# Nanobody design against a *Streptomyces* TetR family protein

The target was a TetR family transcriptional regulator C-terminal domain-containing protein from *Streptomyces*.

Target sequence: MDKALTEESDPRTGFARMLHEAATAYTDPGHPAGCLVITAATNYSTLTADIEQDLRERRRANVRSFETRLEDARSRGSLGKDTDTRALAVYFAAVVQGMSQQARDGATTEELRRVAEFAMTVWPPSSAS

Starting nanobody, numbered sequentially along the chain: QVQLQESGGGLVQAGGSLRLSCAASGRTSSTNLMGWFRQAPGKEREFVATVQLRSGSTVYADFVKGRFTLSRDNAKNMVYLQMNSLKPEDTAVYYCGASEVDFGPRTTFFYDYWGQGTQVTVSS

Co-folded model of the target and the binder:
Amino acid sequence: MDKALTEESDPRTGFARMLHEAATAYTDPGHPAGCLVITAATNYSTLTADIEQDLRERRRANVRSFETRLEDARSRGSLGKDTDTRALAVYFAAVVQGMSQQARDGATTEELRRVAEFAMTVWPPSSAS
Amino acid sequence: QVQLQESGGGLVQAGGSLRLSCAASGRTSSTNLMGWFRQAPGKEREFVATVQLRSGSTVYADFVKGRFTLSRDNAKNMVYLQMNSLKPEDTAVYYCGASEVDFGPRTTFFYDYWGQGTQVTVSS
Repeated sequence: MDKALTEESDPRTGFARMLHEAATAYTDPGHPAGCLVITAATNYSTLTADIEQDLRERRRANVRSFETRLEDARSRGSLGKDTDTRALAVYFAAVVQGMSQQARDGATTEELRRVAEFAMTVWPPSSAS
Repeated sequence: QVQLQESGGGLVQAGGSLRLSCAASGRTSSTNLMGWFRQAPGKEREFVATVQLRSGSTVYADFVKGRFTLSRDNAKNMVYLQMNSLKPEDTAVYYCGASEVDFGPRTTFFYDYWGQGTQVTVSS
């Protein structure tokens, strides 16, 4: 039960754990619902341009981080060689943003964990070695 | 592109205190999370505490229970872990990690950079 962080080099497991942690973090009563950075981005019209630019840069860094890991997974054979890693990175970023907004709208941890499970079904089967 | 150097480990009696430091150098502007993980012999590296560098928001592992405090000095590219009320089970190599993302602080998968580790030994 500890909450324990398991070190995983398997990229599918890494993304699954990331989504699972997001479901917990975004619904934690000790923190505001949703990630502040993602939530603030969905309320753009109420922010100054400088704040909006900083939040956009953070969101872009998330996409790049996902893309880098997915490209590595493809190069190691954990994803098919024709996998569109950019599209998949944007997909996972969209899921995380959506989970944040759903938490703000009252979604429960269990509901968001189910979203994480559905999101992971797009992960293609790895090639057998 | 980012190097991390831990310091401040050592031998301490149970109930004692230590302060760990992590210095980041290189291209630190893209780093959004920094934090501490620990690894006891024969075990996997486990989460201790992480701070979001822009907001200062911190997350702690449950076993910390208020004994450790993570702080930062962005001007110096430093994070600190003040460890109080140390127990023999806190004995481990403590690693500083840094990540370009600002979420998922509890998993090592998204941490891009790691230090060499500093040994903390708590004697009974």

All structures and binding outcomes here are computational estimates, and none was measured.

## D102S+R106K

D102S+R106K, both in CDR3, was predicted to impair binding relative to the starting design. Binder D102 had formed a salt bridge with target R58, while binder R106 lay against target E21 and hydrogen-bonded to it through the backbone. Lysine keeps the positive charge but serine cannot keep the salt bridge, a possible cause that the variant's uncertain placement left unresolved.

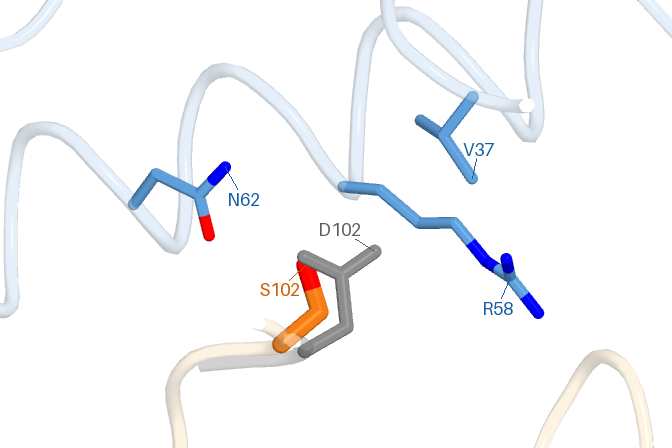
D102S overlaid on the incumbent's pose, with the old side chain gray, the new one orange and target V37, R58 and N62 blue. In every panel, a dashed line is a polar contact in that particular model; the discussion ignores those that don't recur across predictions.

## P105Y+R106H

Predicted binding was essentially unchanged by P105Y+R106H in CDR3, so the starting design remained the incumbent. Proline had only grazed target E21, whereas tyrosine reached target M18, and histidine stayed against E21 without arginine's backbone hydrogen bond. Elsewhere, binder D102 gained a hydrogen bond to target N62, and binder T108 left target E7. These gains and losses may have cancelled.

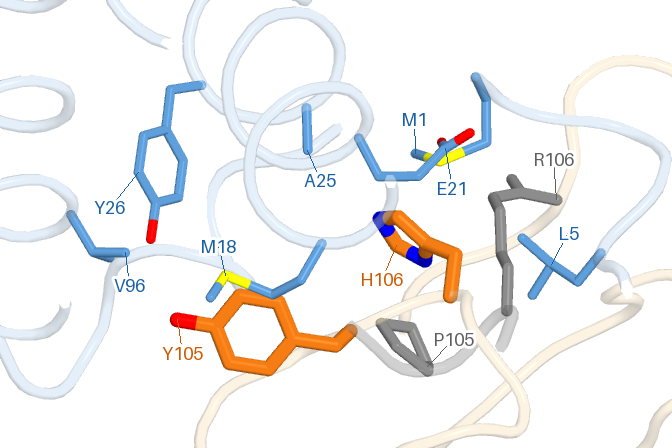
P105Y+R106H with target residues including M18, E21, A25 and Y26.

## V101G+T108Y

The CDR3 pair V101G+T108Y was expected to impair binding. Valine had rested on target N62 and threonine on target E7, but the variant could not be positioned reliably. Glycine may have loosened the loop, or tyrosine may have been too bulky.

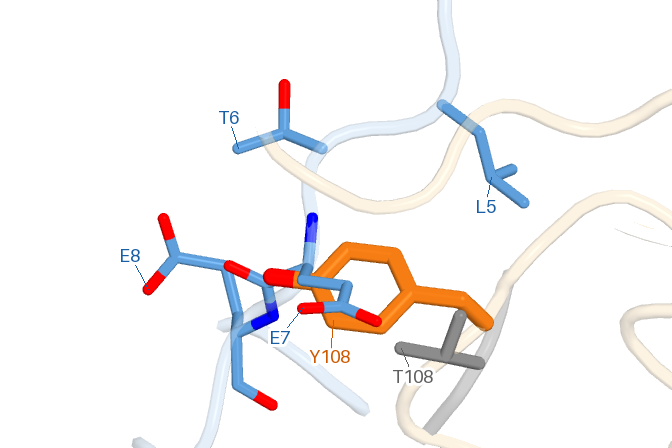
T108Y overlaid on the incumbent's pose beside target L5, T6, E7 and E8.

## V101S+F110Y

V101S+F110Y, also in CDR3, impaired modelled binding. Binder V101 had touched target N62, and binder F110 had nestled among target F15, M18, F66 and R69, with a backbone hydrogen bond to R69. A tyrosine hydroxyl could be costly to bury in that largely nonpolar patch, although no dependable structure emerged to show this.

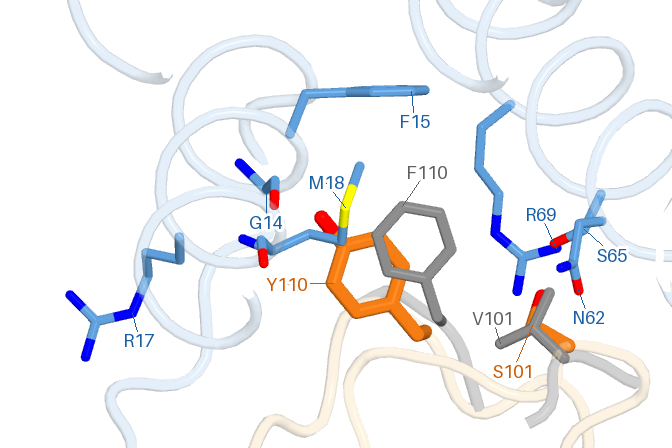
V101S+F110Y overlaid on the incumbent's pose near target F15, M18, N62 and R69.

## R54K+D112N

Combining R54K in CDR2 with D112N in CDR3 was predicted to impair binding. Binder R54 had formed a salt bridge with target D54 while lying against the like-charged target R58, and binder D112 had paired with target R69. The new contacts were uncertain, but lysine would retain the possible repulsion and asparagine would give up the charge pairing with R69.

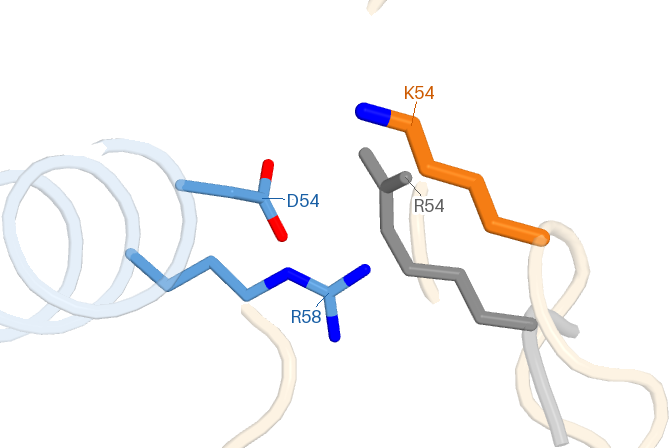
Binder R54K beside target D54 and R58.

## R54Y+V101A

R54Y+V101A was predicted to improve binding, and this variant became the incumbent. In CDR2, tyrosine traded the salt bridge with target D54 for packing against target L36, V37, L55 and R58. A neutral ring plausibly suited those nonpolar side chains while relieving the repulsion from R58.

In CDR3, alanine only brushed target N62 and S65, and neighbouring binder D102 gained backbone and side-chain hydrogen bonds to N62. Binder S55 also met target L36, while binder T107 lost its backbone bond to target E21 and binder T108 left target E7. Neither change was tested alone, so the credit belonged to the pair.

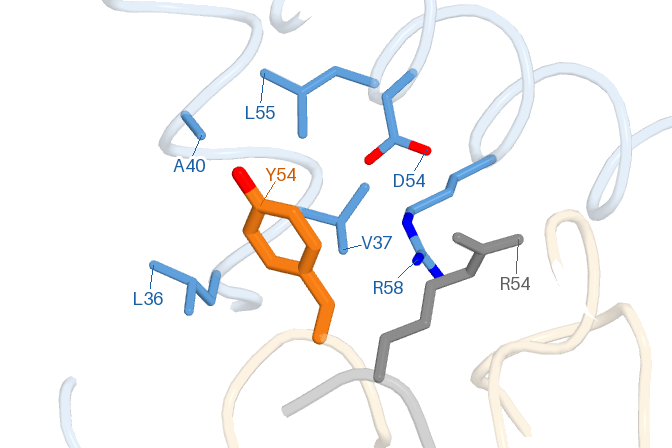
Binder R54Y among target L36, V37, A40, D54, L55 and R58.

## F103H+P105I

Against the new incumbent, F103H+P105I in CDR3 was predicted to impair binding severely. Binder F103 had contacted target M18, N62, F66 and V96, whereas binder P105 scarcely reached target E21. Putting a polar histidine into a mostly hydrophobic site seemed the likelier problem, though the variant yielded no trustworthy arrangement.

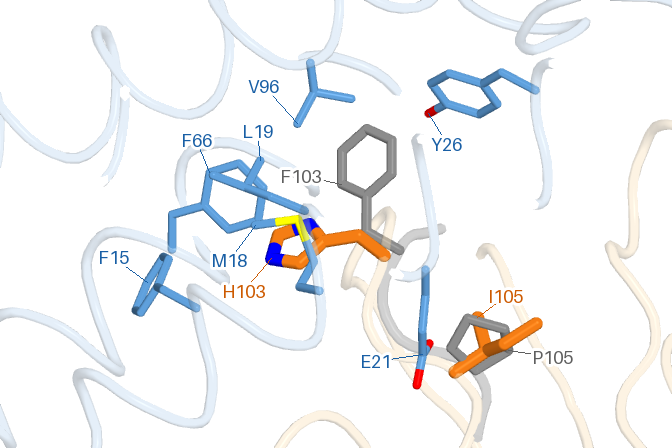
F103H+P105I overlaid on the incumbent's pose near target M18, E21, F66 and V96.

## G104V+F109H

Modelled binding was greatly impaired by G104V+F109H in CDR3. Binder G104 had skimmed target M18 and E21, and binder F109 had covered target P11, G14, F15 and R69, hydrogen-bonding to R69 through its backbone. With the new placement uncertain, either explanation remained open: valine may have strained the loop, or histidine may have matched the nonpolar surface poorly.

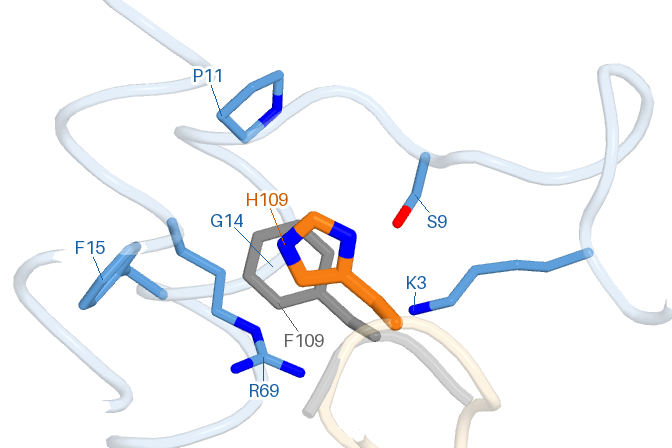
F109H overlaid on the incumbent's pose near target P11, G14, F15 and R69.

## D102E+P105F

D102E+P105F in CDR3 was predicted to improve binding greatly, and both changes joined R54Y+V101A in the incumbent. Binder E102 kept the backbone hydrogen bond to target N62 and leaned on that residue in place of aspartate's side-chain bond. Binder F105 lay against target E21 and made a backbone hydrogen bond to it. Proline has no amide hydrogen to donate, so replacing it may have mattered as much as adding a ring.

Binder E100 also gained contact with target A61 and a backbone-to-backbone bond with target N62, and binder S57 reached target H31. In exchange, binder N32 lost a hydrogen bond to target R58, and binder F103 left target N62 and F66. Since P105Y+R106H had been neutral, removing the proline did not guarantee a gain.

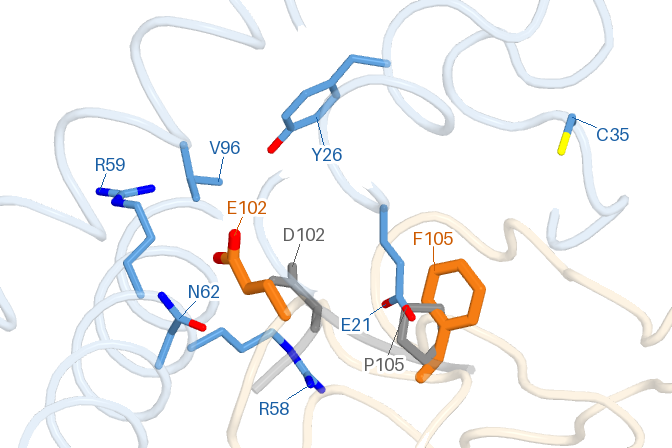
D102E+P105F with target residues including E21, Y26, R58 and N62.

## T108R+F109Q

The CDR3 variant T108R+F109Q sharply impaired predicted binding. In the incumbent, binder T108 touched target L5, and binder F109 spread over target P11, G14, F15 and R69. No credible complex was obtained, but flexible, polar glutamine probably replaced that ring poorly, and arginine may have fitted badly beside the leucine.

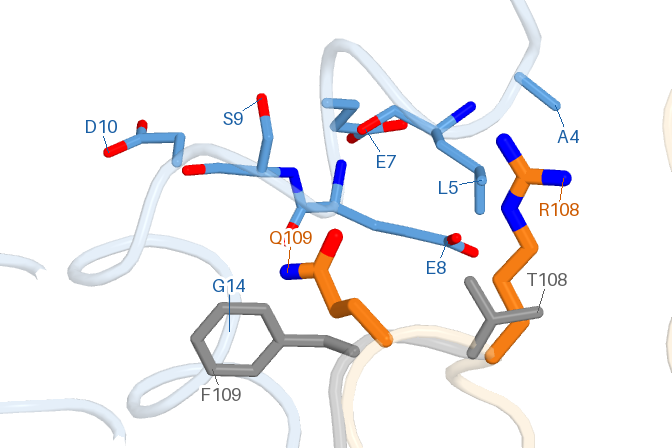
T108R+F109Q overlaid on the incumbent's pose near target L5, E7, E8 and G14.

## A101V+F105P

Restoring two starting CDR3 residues with A101V+F105P was expected to impair binding heavily. Valine regained contact with target N62, while proline lost the backbone hydrogen bond to target E21. The binder shifted, and its E100 lost its hold on target A61 and N62. New contacts with target H31 and C35 apparently did not compensate. Binder Y54 and E102 were thus insufficient without A101, F105 or both.

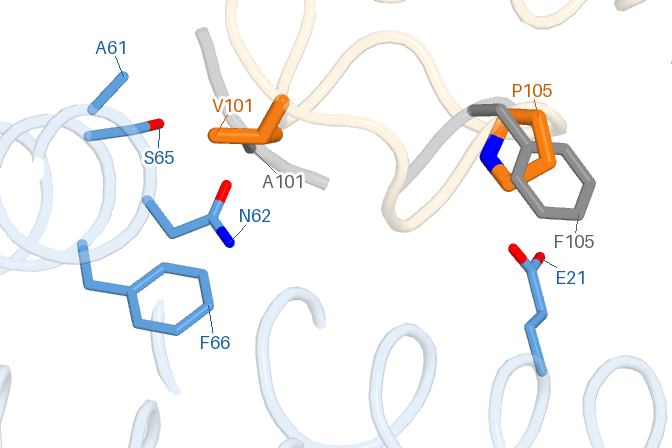
A101V+F105P with target E21, A61, N62, S65 and F66.

## Y54W+G104Y

Y54W+G104Y, spanning CDR2 and CDR3, was predicted to impair binding by a wide margin. Binder Y54 had rested against target L55 and R58, and binder G104 now made a backbone hydrogen bond to target E21. Both changes added bulk, so crowding was plausible, but the modelled complex was too uncertain to locate it.

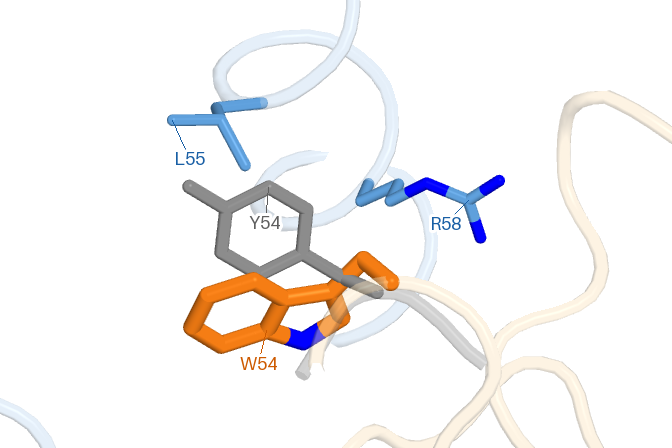
Y54W overlaid on the incumbent's pose beside target L55 and R58.

## T108H+F110S

With T108H+F110S in CDR3, computed binding was strongly impaired. Binder T108 had met target L5, and binder F110 had filled the space among target G14, F15, M18, F66 and R69. Serine would leave most of that space empty, a likely cost even though the variant's own contacts could not be established.

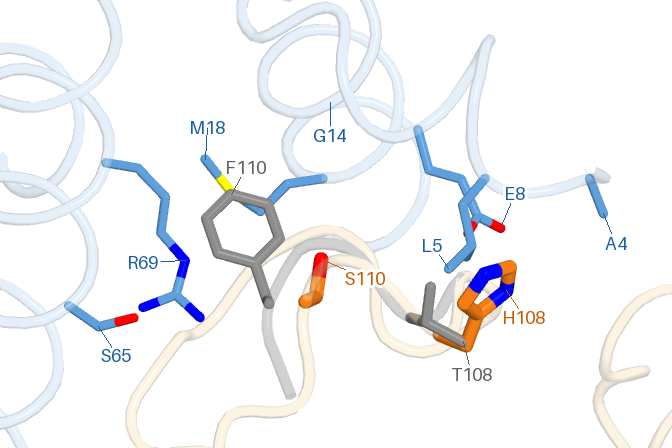
T108H+F110S overlaid on the incumbent's pose near target L5, G14, M18 and R69.

## G104H+T108R

G104H+T108R in CDR3 was predicted to impair binding drastically. The nanobody adopted a different pose in which neither new residue held a consistent target contact, forfeiting glycine's backbone bond to target E21 and threonine's contact with target L5. The loop may need glycine's small size or flexibility, although the arginine could also have been responsible.

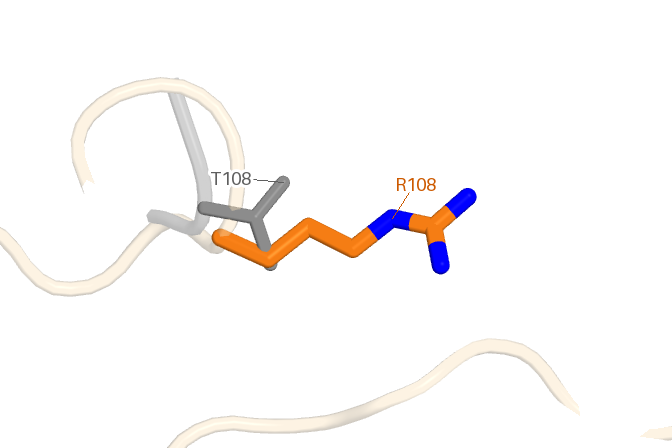
T108R with the incumbent overlaid on the variant's pose and no target residue near enough to draw.

## R106L+D112N

The CDR3 changes R106L+D112N impaired predicted binding. Leucine preserved both the packing and the backbone hydrogen bond at target E21, but asparagine lost the salt bridge and hardly reached target R69. Binder F110 also lost its backbone bond to R69 and its contact with target G14, while binder N32 and T108 gained contacts with target R58 and E7, respectively. This pattern pointed toward D112N without isolating it.

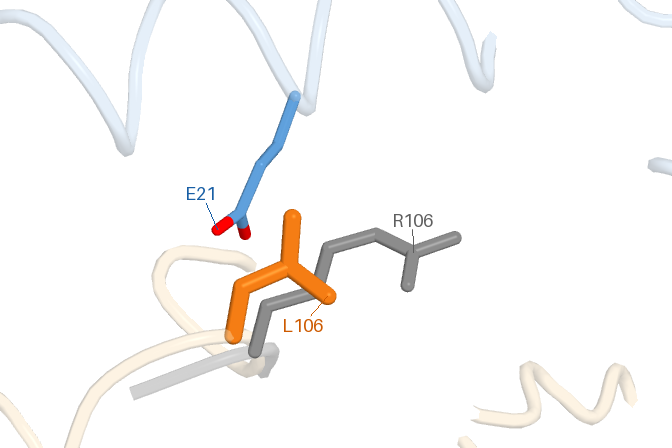
R106L beside target E21.

## R54Y+V101A+D102E+P105F

The best design carried R54Y+V101A+D102E+P105F. Together these changes were predicted to improve binding greatly over the start, with moderate confidence in the modelled interface.

Final sequence: QVQLQESGGGLVQAGGSLRLSCAASGRTSSTNLMGWFRQAPGKEREFVATVQLYSGSTVYADFVKGRFTLSRDNAKNMVYLQMNSLKPEDTAVYYCGASEAEFGFRTTFFYDYWGQGTQVTVSS

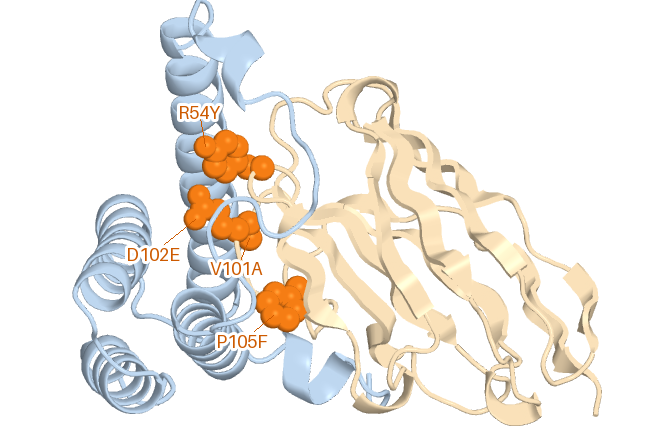
The whole final complex, with the target pale blue, the binder pale orange and the side chains of R54Y+V101A+D102E+P105F as orange spheres.

The predictions favored a CDR3 that laid hydrophobic rings against the target's helices. Binder F103 sat among target M18, E21, A22, A25, Y26 and V96, while binder F109 and F110 covered the patch around target G14, F15 and R69. In CDR2, the favored design placed a neutral tyrosine at position 54 against target L55 and R58.

The favored polar contacts came largely from the backbone. Binder G104, F105 and R106 hydrogen-bonded to target E21, and binder E100 and E102 to target N62. That arrangement went with a small residue at binder position 101, glutamate at 102, glycine at 104 and phenylalanine instead of proline at 105. An acidic side chain at binder position 112 supplied the salt bridge to target R69.

The predictions argued against smaller or more polar replacements for binder F103, F109 and F110, added bulk at 104 or 108, and loss of the charge at 112. Every variant changed two residues, so each single-position preference remained an inference.